# Tuning an antibody Fv against a streptococcal ABM domain

The surface covered by this Fv was largely helical, with exposed hydrophobic side chains among polar and acidic ones, and it ran on into a neighboring loop. It belongs to an ABM domain-containing protein from Streptococcus. All structures and binding outcomes here were predicted by computation, and none was measured in an assay.

Target sequence: MKIINASFFIKADKREEFLADTLPLIRSSRAESGNISYQLYEAIDTPNQFVMVEEWQDQTAIDQHNSNPLLIQLLENLKMYSSAEPIIKVTEG

Starting Fv: VH: EVQLVQSGAEVKKPGESLKISCKGSGYFISLYRTAWVRQMPGKGLEWMGMIFLLESDIRYSPSFQGQVTISADKSITTAYLQWSSLKASDTAMYYCARPLGLYLPIFAYWGQGTLVTVSS VL: DIVMTQTPLSSPVTLGQPASISCRSSQSLLKSNGDTMLSWLQQRPGQPPRLLIYKVSNRASGVPDRFSGSGAGTDFTLKISRVEAEDVGVYYCMQTTQYPFTFGGGTKVEIK

Backbone model:
């Protein structure tokens, strides 16, 4: 099992666009056969600071997820939405 | 919009050093591989190597290992290809390329090319 | 290193007729994760390479449906169903299954 934490630092005036891209992505990701969980959280004390917490069965599942068009689209738009560079951490579970 | 803009053409002599650049815009450079590809005059494409800052990974084709240095400056979204001592055989067009997605080595975005001419 | 062999070297074609380009790899391009990392690139005269097809058969964004890719294992084909004047150029297959990444030698498509 693999765990991914992707932290996003979003401009206040781009919050709605970011969420419009991520909510369909969450639904699509949960439907992928190798997905265990895929959830977006926001820091209670830091508005517009998000983390996507993902659990995947194996590297094959992650490789297929990396081809998801909605993920590719989010990452293509991410520079426009972000106040700071995202932080991506991958851990063995 | 994702763009890769390379530094301008270079005319150099053998033995000189050179550093050419590939400036990315519209994305975070640390999240994607940046590859360098050589095309000698009238010849095909050759993968030279790549840099992937997210994984602290720099790889070279065996043909280019020790011949060039690949690096990046994250603060200005720029990757570099560098020679310490140019040879006439380094005369070529050099392209940078970025992949379609994170961890996907499918090179969808290409710079316009940098022509390097090395002659005595 | 995986050697990529393209045939033909040159493909002169009449406008509106099909073209077919073959690429053979020295070993299977199938990764352990089930992906076959074979791409096709187009290089028009005086231009940088452009991605046409990835993972054997997927068209990149903005690529006309007259371009199609097929194959498996070590044998791959790019087809242009009806060649147009703008299709003149050199076509390369590229594998990214393993390091070092390698290209085929190229196939020049030209109008006769």
């Amino acid at each position: 099992m693999k765990i991914i934490n992707a932290s996003f630092f979003i401009k206040a005036d781009k919050r709605e666009e970011f969420l419009a891209d991520t909510l369909p992505l969450i639904r699509s990701s949960r439907a992928e056969s190798g997905n265990i969980s895929y959830q977006l959280y926001e820091a209670i004390d830091t508005p517009n600071q998000f983390v996507m917490v993902e659990e995947w069965q194996d590297q094959t599942a992650i490789d297929q997820h990396n081809s998801n068009p909605l993920l590719i689209q989010l990452l293509e738009n991410l520079k426009m939405y972000s106040s700071a560079e995202p932080i991506i951490k991958v851990t063995e579970g | 919009e994702v763009q890769l803009v390379q530094s301008g053409a270079e005319v150099k002599k053998p033995g000189e050093s050179l550093k050419i650049s590939c400036k990315g815009s519209g994305y975070f450079i640390s999240l994607y591989r940046t590859a360098w590809v050589r095309q000698m005059p009238g010849k095909g494409l050759e993968w030279m190597g790549m840099i992937f800052l997210l994984e602290s990974d720099i790889r070279y084709s065996p043909s280019f290992q020790g011949q060039v240095t690949i690096s990046a400056d994250k603060s200005i979204t720029t990757a570099y290809l560098q020679w310490s001592s140019l040879k006439a055989s380094d005369t070529a067009m050099y392209y940078c390329a970025r992949p379609l997605g994170l961890y996907l080595p499918i090179f969808a975005y290409w710079g316009q090319g940098t022509l390097v001419t090395v002659s005595s | 290193d995986i050697v990529m062999t393209q045939t033909p070297l040159s493909s002169p074609v009449t406008l509106g007729q099909p073209a077919s380009i073959s690429c053979r790899s020295s070993q299977s391009l199938l990764k352990s994760n089930g992906d076959t990392m074979l791409s096709w690139l187009q290089q028009r005269p005086g231009q940088p390479p452009r991605l046409l097809i990835y993972k054997v058969s997927n068209r990149a964004s903005g690529v006309p449906d007259r371009f199609s890719g097929s194959g498996a294992g070590t044998d791959f084909t790019l087809k242009i169903s009806r060649v147009e004047a703008e299709d003149v150029g050199v076509y390369y297959c590229m594998q990214t299954t393993q390091y070092p990444f390698t290209f085929g030698g190229g196939t020049k498509v030209e109008i006769k």

Numbering is sequential along each chain rather than following an antibody scheme. Binder residues carry a VH or VL label, and unlabeled residues are the target's. A script chose the mutations, making each variant from the best design so far, called the baseline.

## Variant 1

VH F28→Y / VH L102→Y / VL K55→T changed three contact residues. VH F28, in CDR-H1, had nestled among target L78, K79, S82, A84, E85 and P86. VH L102 in CDR-H3 had touched L75, and VL K55 in CDR-L2 had hydrogen-bonded to S67.

The variant ranked far lower than the start. It gave no reliable binding geometry, so the damage could not be traced to one mutation.

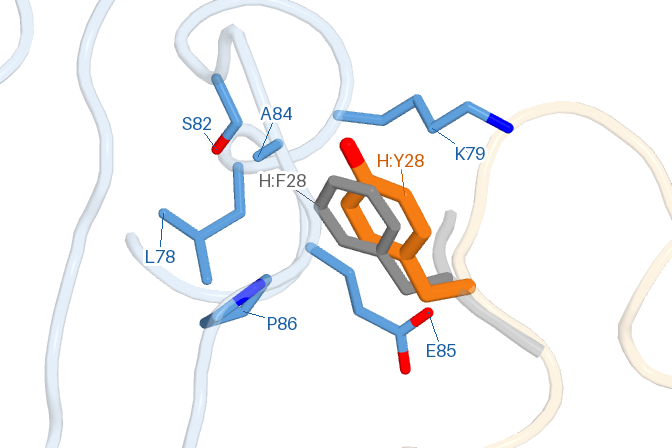
VH F28→Y beside L78, K79, S82 and A84–P86, with the old side chain gray, the new one orange and target residues blue. Each close-up shows one of several predicted models, with close polar atoms joined by dashes; the description keeps to bonds found in a majority of the models.

## Variant 2

In VH L104→I / VL S32→K / VL N33→T, the main contact at stake was VL N33 of CDR-L1, which lay against T60 and D63 and hydrogen-bonded to the latter. VH L104 in CDR-H3 had grazed N66, S67 and I72, while VL S32 had no lasting partner.

This scored far below the baseline, and the modelled complex was too uncertain to show why.

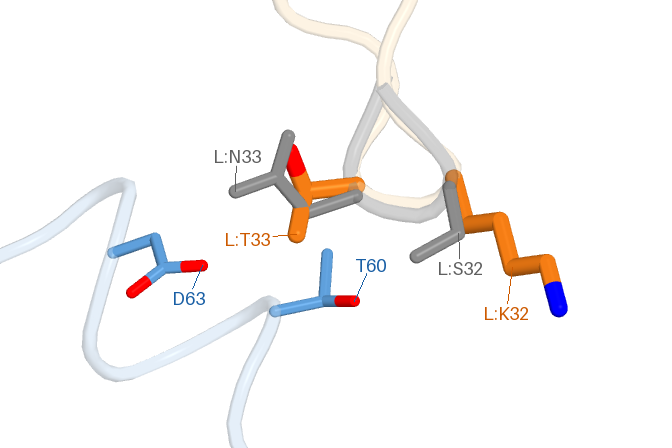
VL N33→T and VL S32→K overlaid on the earlier pose, with target T60 and D63.

## Variant 3

VH L31→M / VH R98→G / VH L104→T replaced, respectively, a CDR-H1 contact with P86, a CDR-H3 salt bridge to E76 and the light touch around N66.

The set was computed to be strongly unfavorable, with no dependable placement of the Fv. Glycine cannot form that salt bridge, which may have contributed.

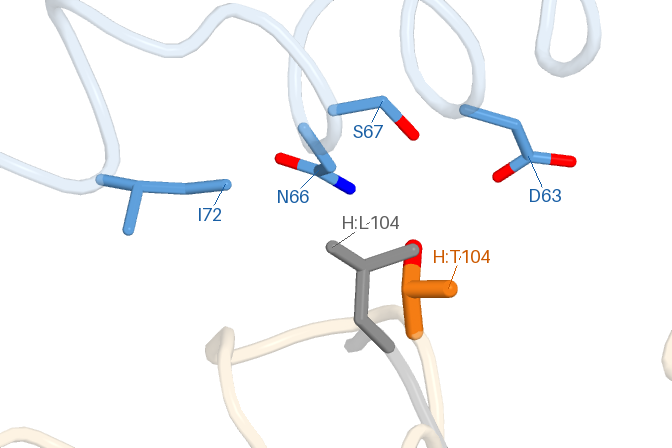
VH L104→T overlaid on the earlier pose, with target D63, N66, S67 and I72.

## Variant 4

Next came VH L104→I / VL K31→A / VL Y99→T. Neither VL residue, in CDR-L1 and CDR-L3 respectively, had steadily touched the target, and the leucine had only brushed it.

The variant ranked far lower, without a trustworthy complex. Direct contacts did not explain this, though the VL residues may have supported loop shape.

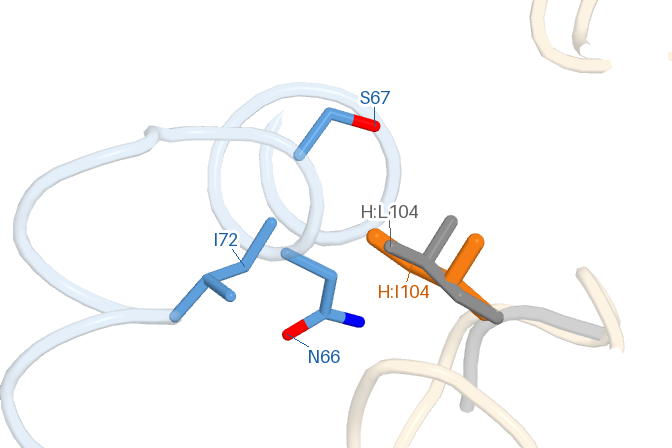
VH L104→I overlaid on the earlier pose, with target N66, S67 and I72.

## Variant 5

VH P99→G / VH L104→I / VL S32→K combined two previously tried mutations with replacement of a CDR-H3 proline. Of the old residues, only VH L104 had even skimmed the target.

It scored far above the start and became the baseline. VH I104 settled against N66 and I72, and VH L102 gained a contact with I88 on a target strand. VH G99 and VL K32 made no steady contacts. Glycine may have let the loop seat its hydrophobic side chains better, but its effect was not isolated.

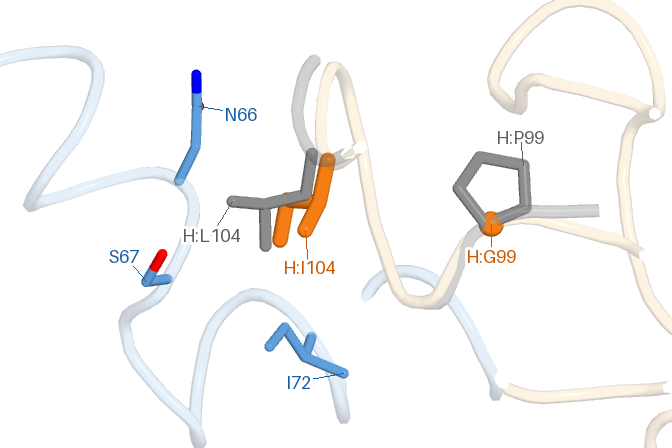
VH L104→I and VH P99→G, with target N66, S67 and I72.

## Variant 6

VH L54→G / VH Y103→H / VL N33→T altered a CDR-H2 residue without a partner, a CDR-H3 tyrosine now just grazing N66, and the asparagine on T60 and D63.

The result ranked lower than the new baseline. VH H103 still grazed N66, while VL T33 kept T60 and exchanged D63 for a backbone hydrogen bond with Q64. VH L102 shifted from L75 to N66, possibly sacrificing hydrophobic burial.

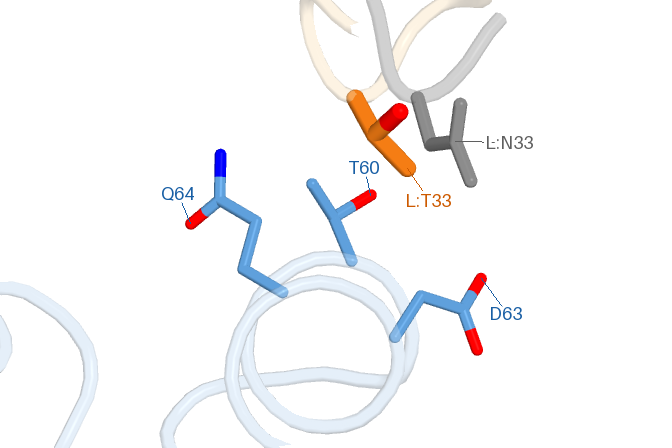
VL N33→T, with target T60, D63 and Q64.

## Variant 7

Three leucines were replaced in VH L53→A / VH L54→G / VH L100→R. The CDR-H2 pair had no stable contacts, whereas VH L100 in CDR-H3 had rested on I72.

This was computed to be highly unfavorable. The arginine scarcely reached I72, and three polar links disappeared: VH Y32 to the L75 backbone, framework VH K74 to E85, and VH R98 to E76. A charge probably suited the hydrophobic spot poorly, although trimming CDR-H2 may also have mattered.

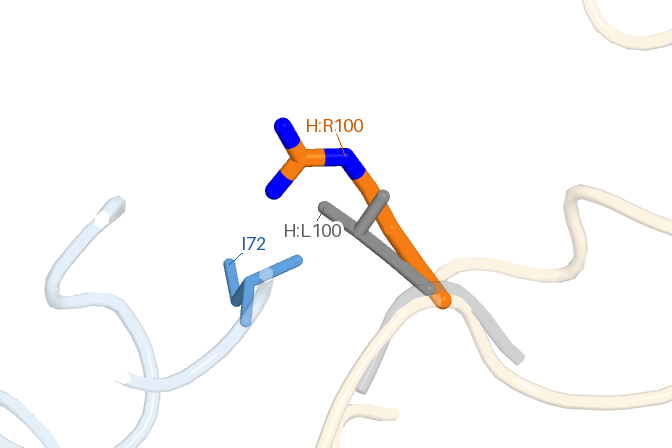
VH L100→R, with target I72.

## Variant 8

VH F28→I / VH L100→D / VH Y103→L changed the ring lying between L78 and P86, the leucine on I72 and the marginal N66 contact.

It scored far below the baseline, and no convincing complex emerged. Losing a broad aromatic surface and putting a carboxylate beside I72 were both plausible costs.

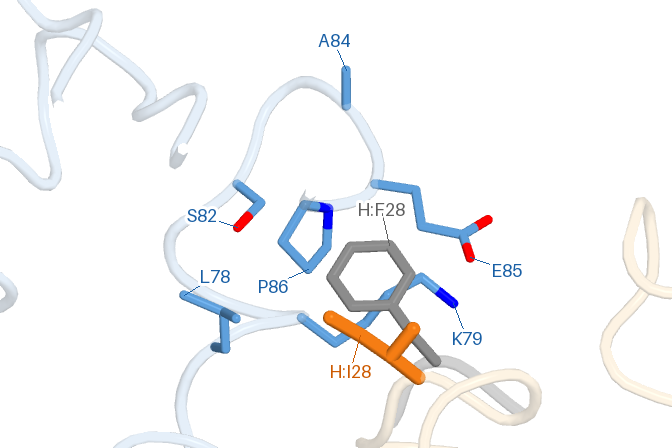
VH F28→I overlaid on the earlier pose, with target L78, K79, S82 and A84–P86.

## Variant 9

Before VH I104→N / VH Y109→E / VL N33→L, the isoleucine had covered N66 and I72, the CDR-H3 tyrosine had hydrogen-bonded to E76, and the asparagine had engaged T60 and D63.

The variant ranked lower. VH N104 hydrogen-bonded to the N66 backbone but left I72, VL L33 kept only T60, and VH L102 lost I88. VH E109 found no partner, perhaps because E76 repelled it.

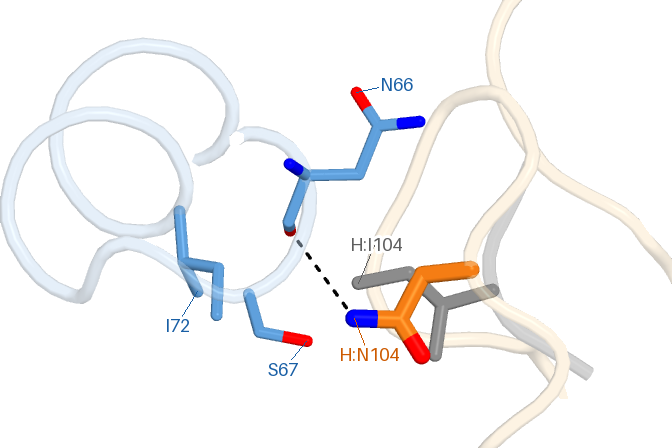
VH I104→N, with target N66, S67 and I72.

## Variant 10

VH G26→D / VH Y32→R / VH L100→Y put two charges into CDR-H1 and a ring opposite I72. VH G26 had brushed E76 and K79, VH Y32 had bonded to the L75 backbone, and VH L100 had touched I72.

The combination was computed to be very unfavorable, leaving the binding geometry unresolved. An aspartate near E76, a lost hydrogen bond or crowding at I72 could each have contributed.

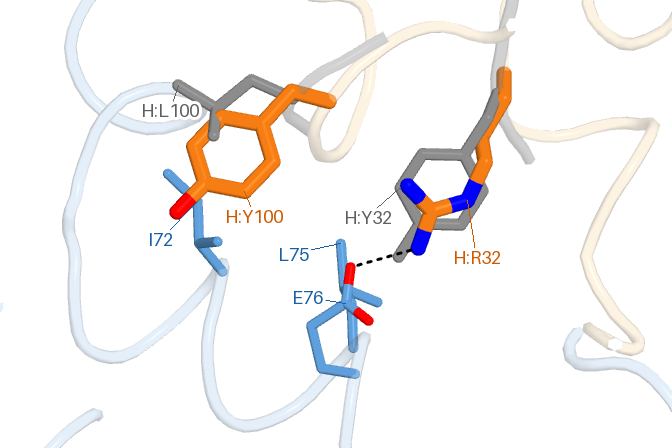
VH Y32→R and VH L100→Y, with target I72, L75 and E76.

## Variant 11

Each residue replaced in VH S30→R / VH Y32→F / VL K55→F had made a hydrogen bond, to E85, the L75 backbone and S67 respectively.

The variant ranked far lower and could not be placed reliably. Phenylalanine side chains cannot donate such bonds, a likely cost that an arginine near E85 apparently did not offset.

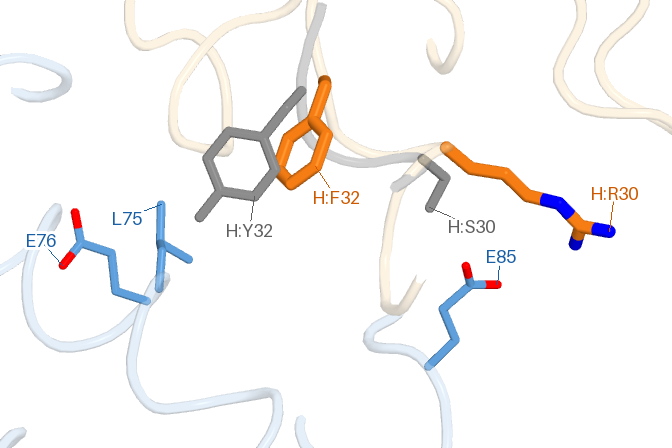
VH S30→R and VH Y32→F, with target L75, E76 and E85.

## Variant 12

VH G26→W / VH Y32→W / VL N33→L replaced the glycine near E76 and K79, the tyrosine bonded to L75, and the asparagine on T60 and D63.

This scored far below the baseline. With no credible complex to inspect, overcrowding of CDR-H1 by two tryptophans remained only a guess.

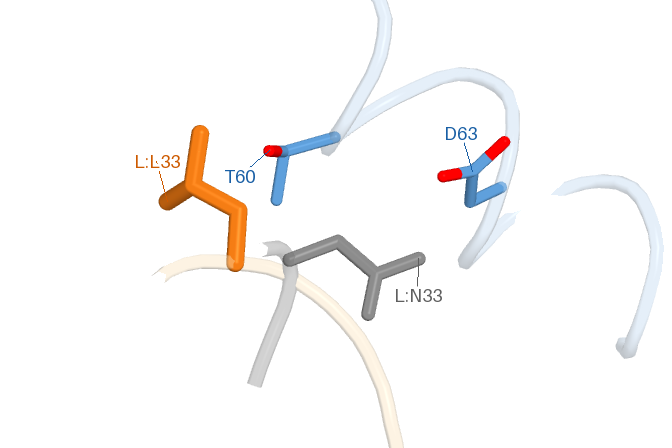
VL N33→L overlaid on the earlier pose, with target T60 and D63.

## Variant 13

VH L102→W / VH Y109→R / VL K55→T changed the leucine bridging L75 and I88, plus the hydrogen-bond partners of E76 and S67.

It ranked far lower. Yet the tryptophan kept both contacts and added F8, VH R109 formed a salt bridge with E76, VH L54 reached I88, and VL D35 took over S67. VL T55 had no partner, and VL N33 lost its T60 contact and D63 bond. The bulkier CDR-H3 may have gained its contacts at the expense of the VL fit.

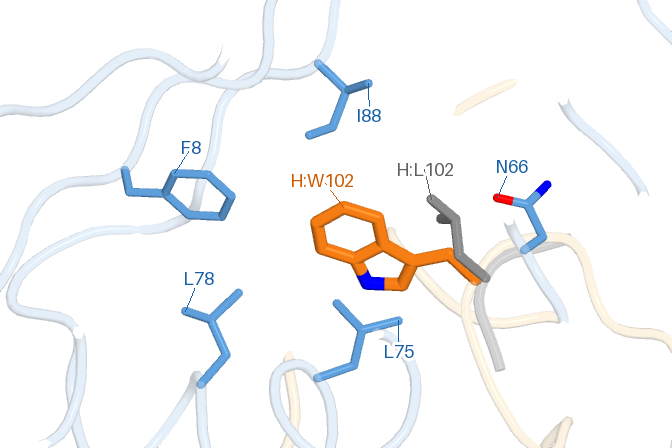
VH L102→W, with target F8, N66, L75, L78 and I88.

## Variant 14

VH I29→L / VH I104→L / VL Y99→R restored the original leucine where isoleucine had met N66 and I72, and changed two residues with no steady contacts.

It ranked about level with the baseline and was not kept. VH L104 held N66 but not I72, and VH L102 lost L75. Barring compensation, this suggested that isoleucine alone had not driven the gain in variant 5.

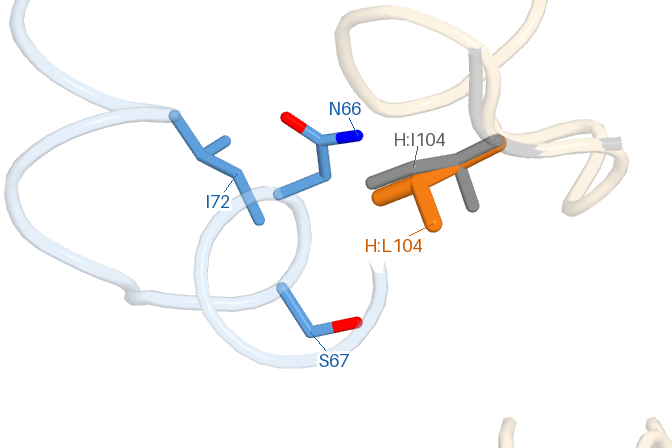
VH I104→L, with target N66, S67 and I72.

## Variant 15

VH F28→Y / VH R98→M / VH Y109→L added a hydroxyl to the ring between L78 and P86 and replaced both polar partners of E76.

The set was computed to be strongly unfavorable. VH Y28 hydrogen-bonded to the A84 backbone but left L78. Neither VH M98 nor VH L109 engaged the target, and VL N33 lost D63. Leaving E76 without those partners was probably costly.

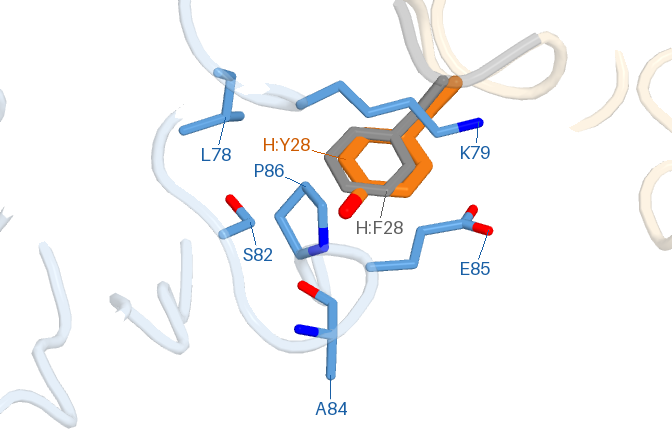
VH F28→Y, with target L78, K79, S82 and A84–P86.

## Variant 16

VH F28→W / VH L102→S / VL K55→Y revisited that ring, the leucine on L75 and I88, and the lysine bonded to S67.

The variant scored far below the baseline. Tryptophan and tyrosine kept their predecessors' partners, but VH S102 only skimmed N66 and L75, and VL N33 lost its D63 bond. Reduced hydrophobic burial in CDR-H3 was a plausible cause.

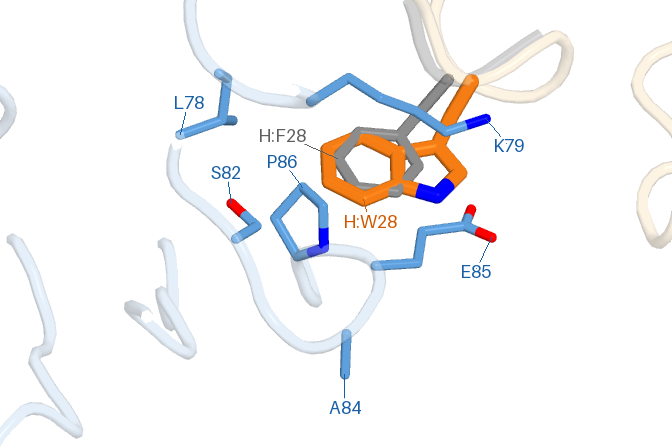
VH F28→W, with target L78, K79, S82 and A84–P86.

## Variant 17

In VH R33→W / VH A108→L / VL N33→T, only the asparagine had held the target, at T60 and D63. The others sat in CDR-H1 and CDR-H3.

This ranked higher and became the baseline. VL T33 made a backbone hydrogen bond with Q64, while VH W33 and VH L108 had no steady contacts. VH L54 picked up I88, VH L102 moved from I88 to N66, and VH L31 released P86. Because VL N33→T had also appeared in lower-ranked variants, the VH mutations may have helped by reshaping the loops.

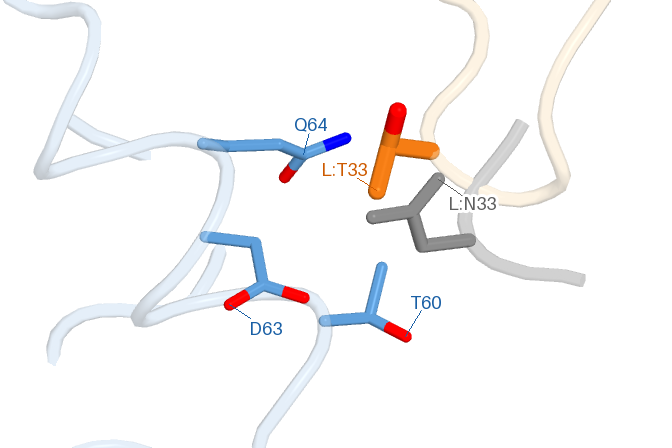
VL N33→T, with target T60, D63 and Q64.

## Variant 18

VH L100→F / VH I104→Q / VL T33→Y replaced the leucine on I72, the isoleucine on N66 and I72, and the threonine linked to Q64.

It ranked far lower. VH F100 retained I72 and VH Q104 bonded to S67, but VL Y33 merely brushed T60. VH K74 lost E85 and VH Y109 lost E76, suggesting that the larger side chains had displaced the Fv.

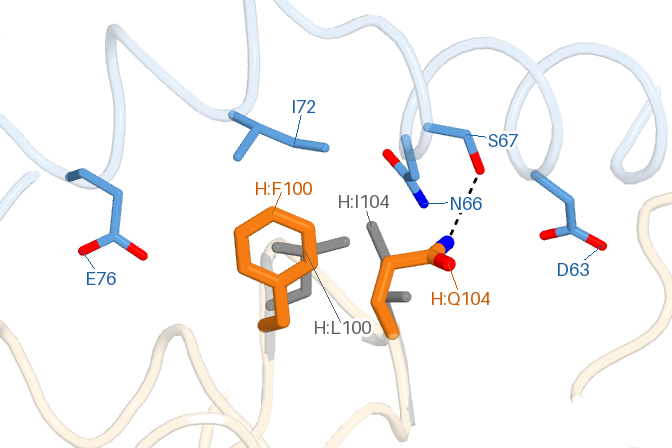
VH I104→Q and VH L100→F, with target D63, N66, S67, I72 and E76.

## The best design and what the predictions favored

Variant 17 was the best overall and ranked far higher than the start, with a confidently predicted interface. It carried VH R33→W / VH P99→G / VH L104→I / VH A108→L / VL S32→K / VL N33→T.

Final Fv: VH: EVQLVQSGAEVKKPGESLKISCKGSGYFISLYWTAWVRQMPGKGLEWMGMIFLLESDIRYSPSFQGQVTISADKSITTAYLQWSSLKASDTAMYYCARGLGLYIPIFLYWGQGTLVTVSS VL: DIVMTQTPLSSPVTLGQPASISCRSSQSLLKKTGDTMLSWLQQRPGQPPRLLIYKVSNRASGVPDRFSGSGAGTDFTLKISRVEAEDVGVYYCMQTTQYPFTFGGGTKVEIK

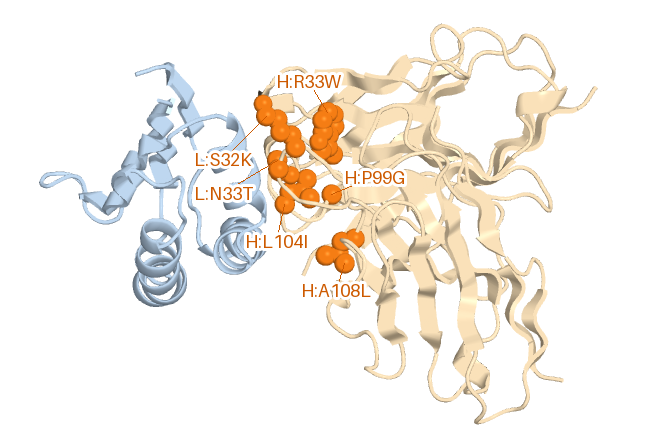
The final complex, with the target pale blue, the binder pale orange and side chains that differ from the start as orange spheres.

Mutations always came in groups, so preferences at single positions are inferences. The predictions favored phenylalanine at VH 28, against the stretch from L78 to P86, and medium-sized aliphatic residues elsewhere: VH L100 on I72, VH L102 on N66, VH I104 on both (leucine appeared tolerable) and VH L54 on I88.

Around these, they favored polar partners for the target's acids: VH R98 and VH Y109 for E76, and VH S30 and VH K74 for E85. Hydrogen bonds from VH Y32 to the L75 backbone, VL K55 to S67 and VL T33 to Q64 completed the interface.

The predictions disfavored sets that put charge against I72, stripped E76 of its partners, or made VH 100, 102 or 104 aromatic or polar. Both improvements kept the main anchors and included changes to loop residues that made no steady contact with the target.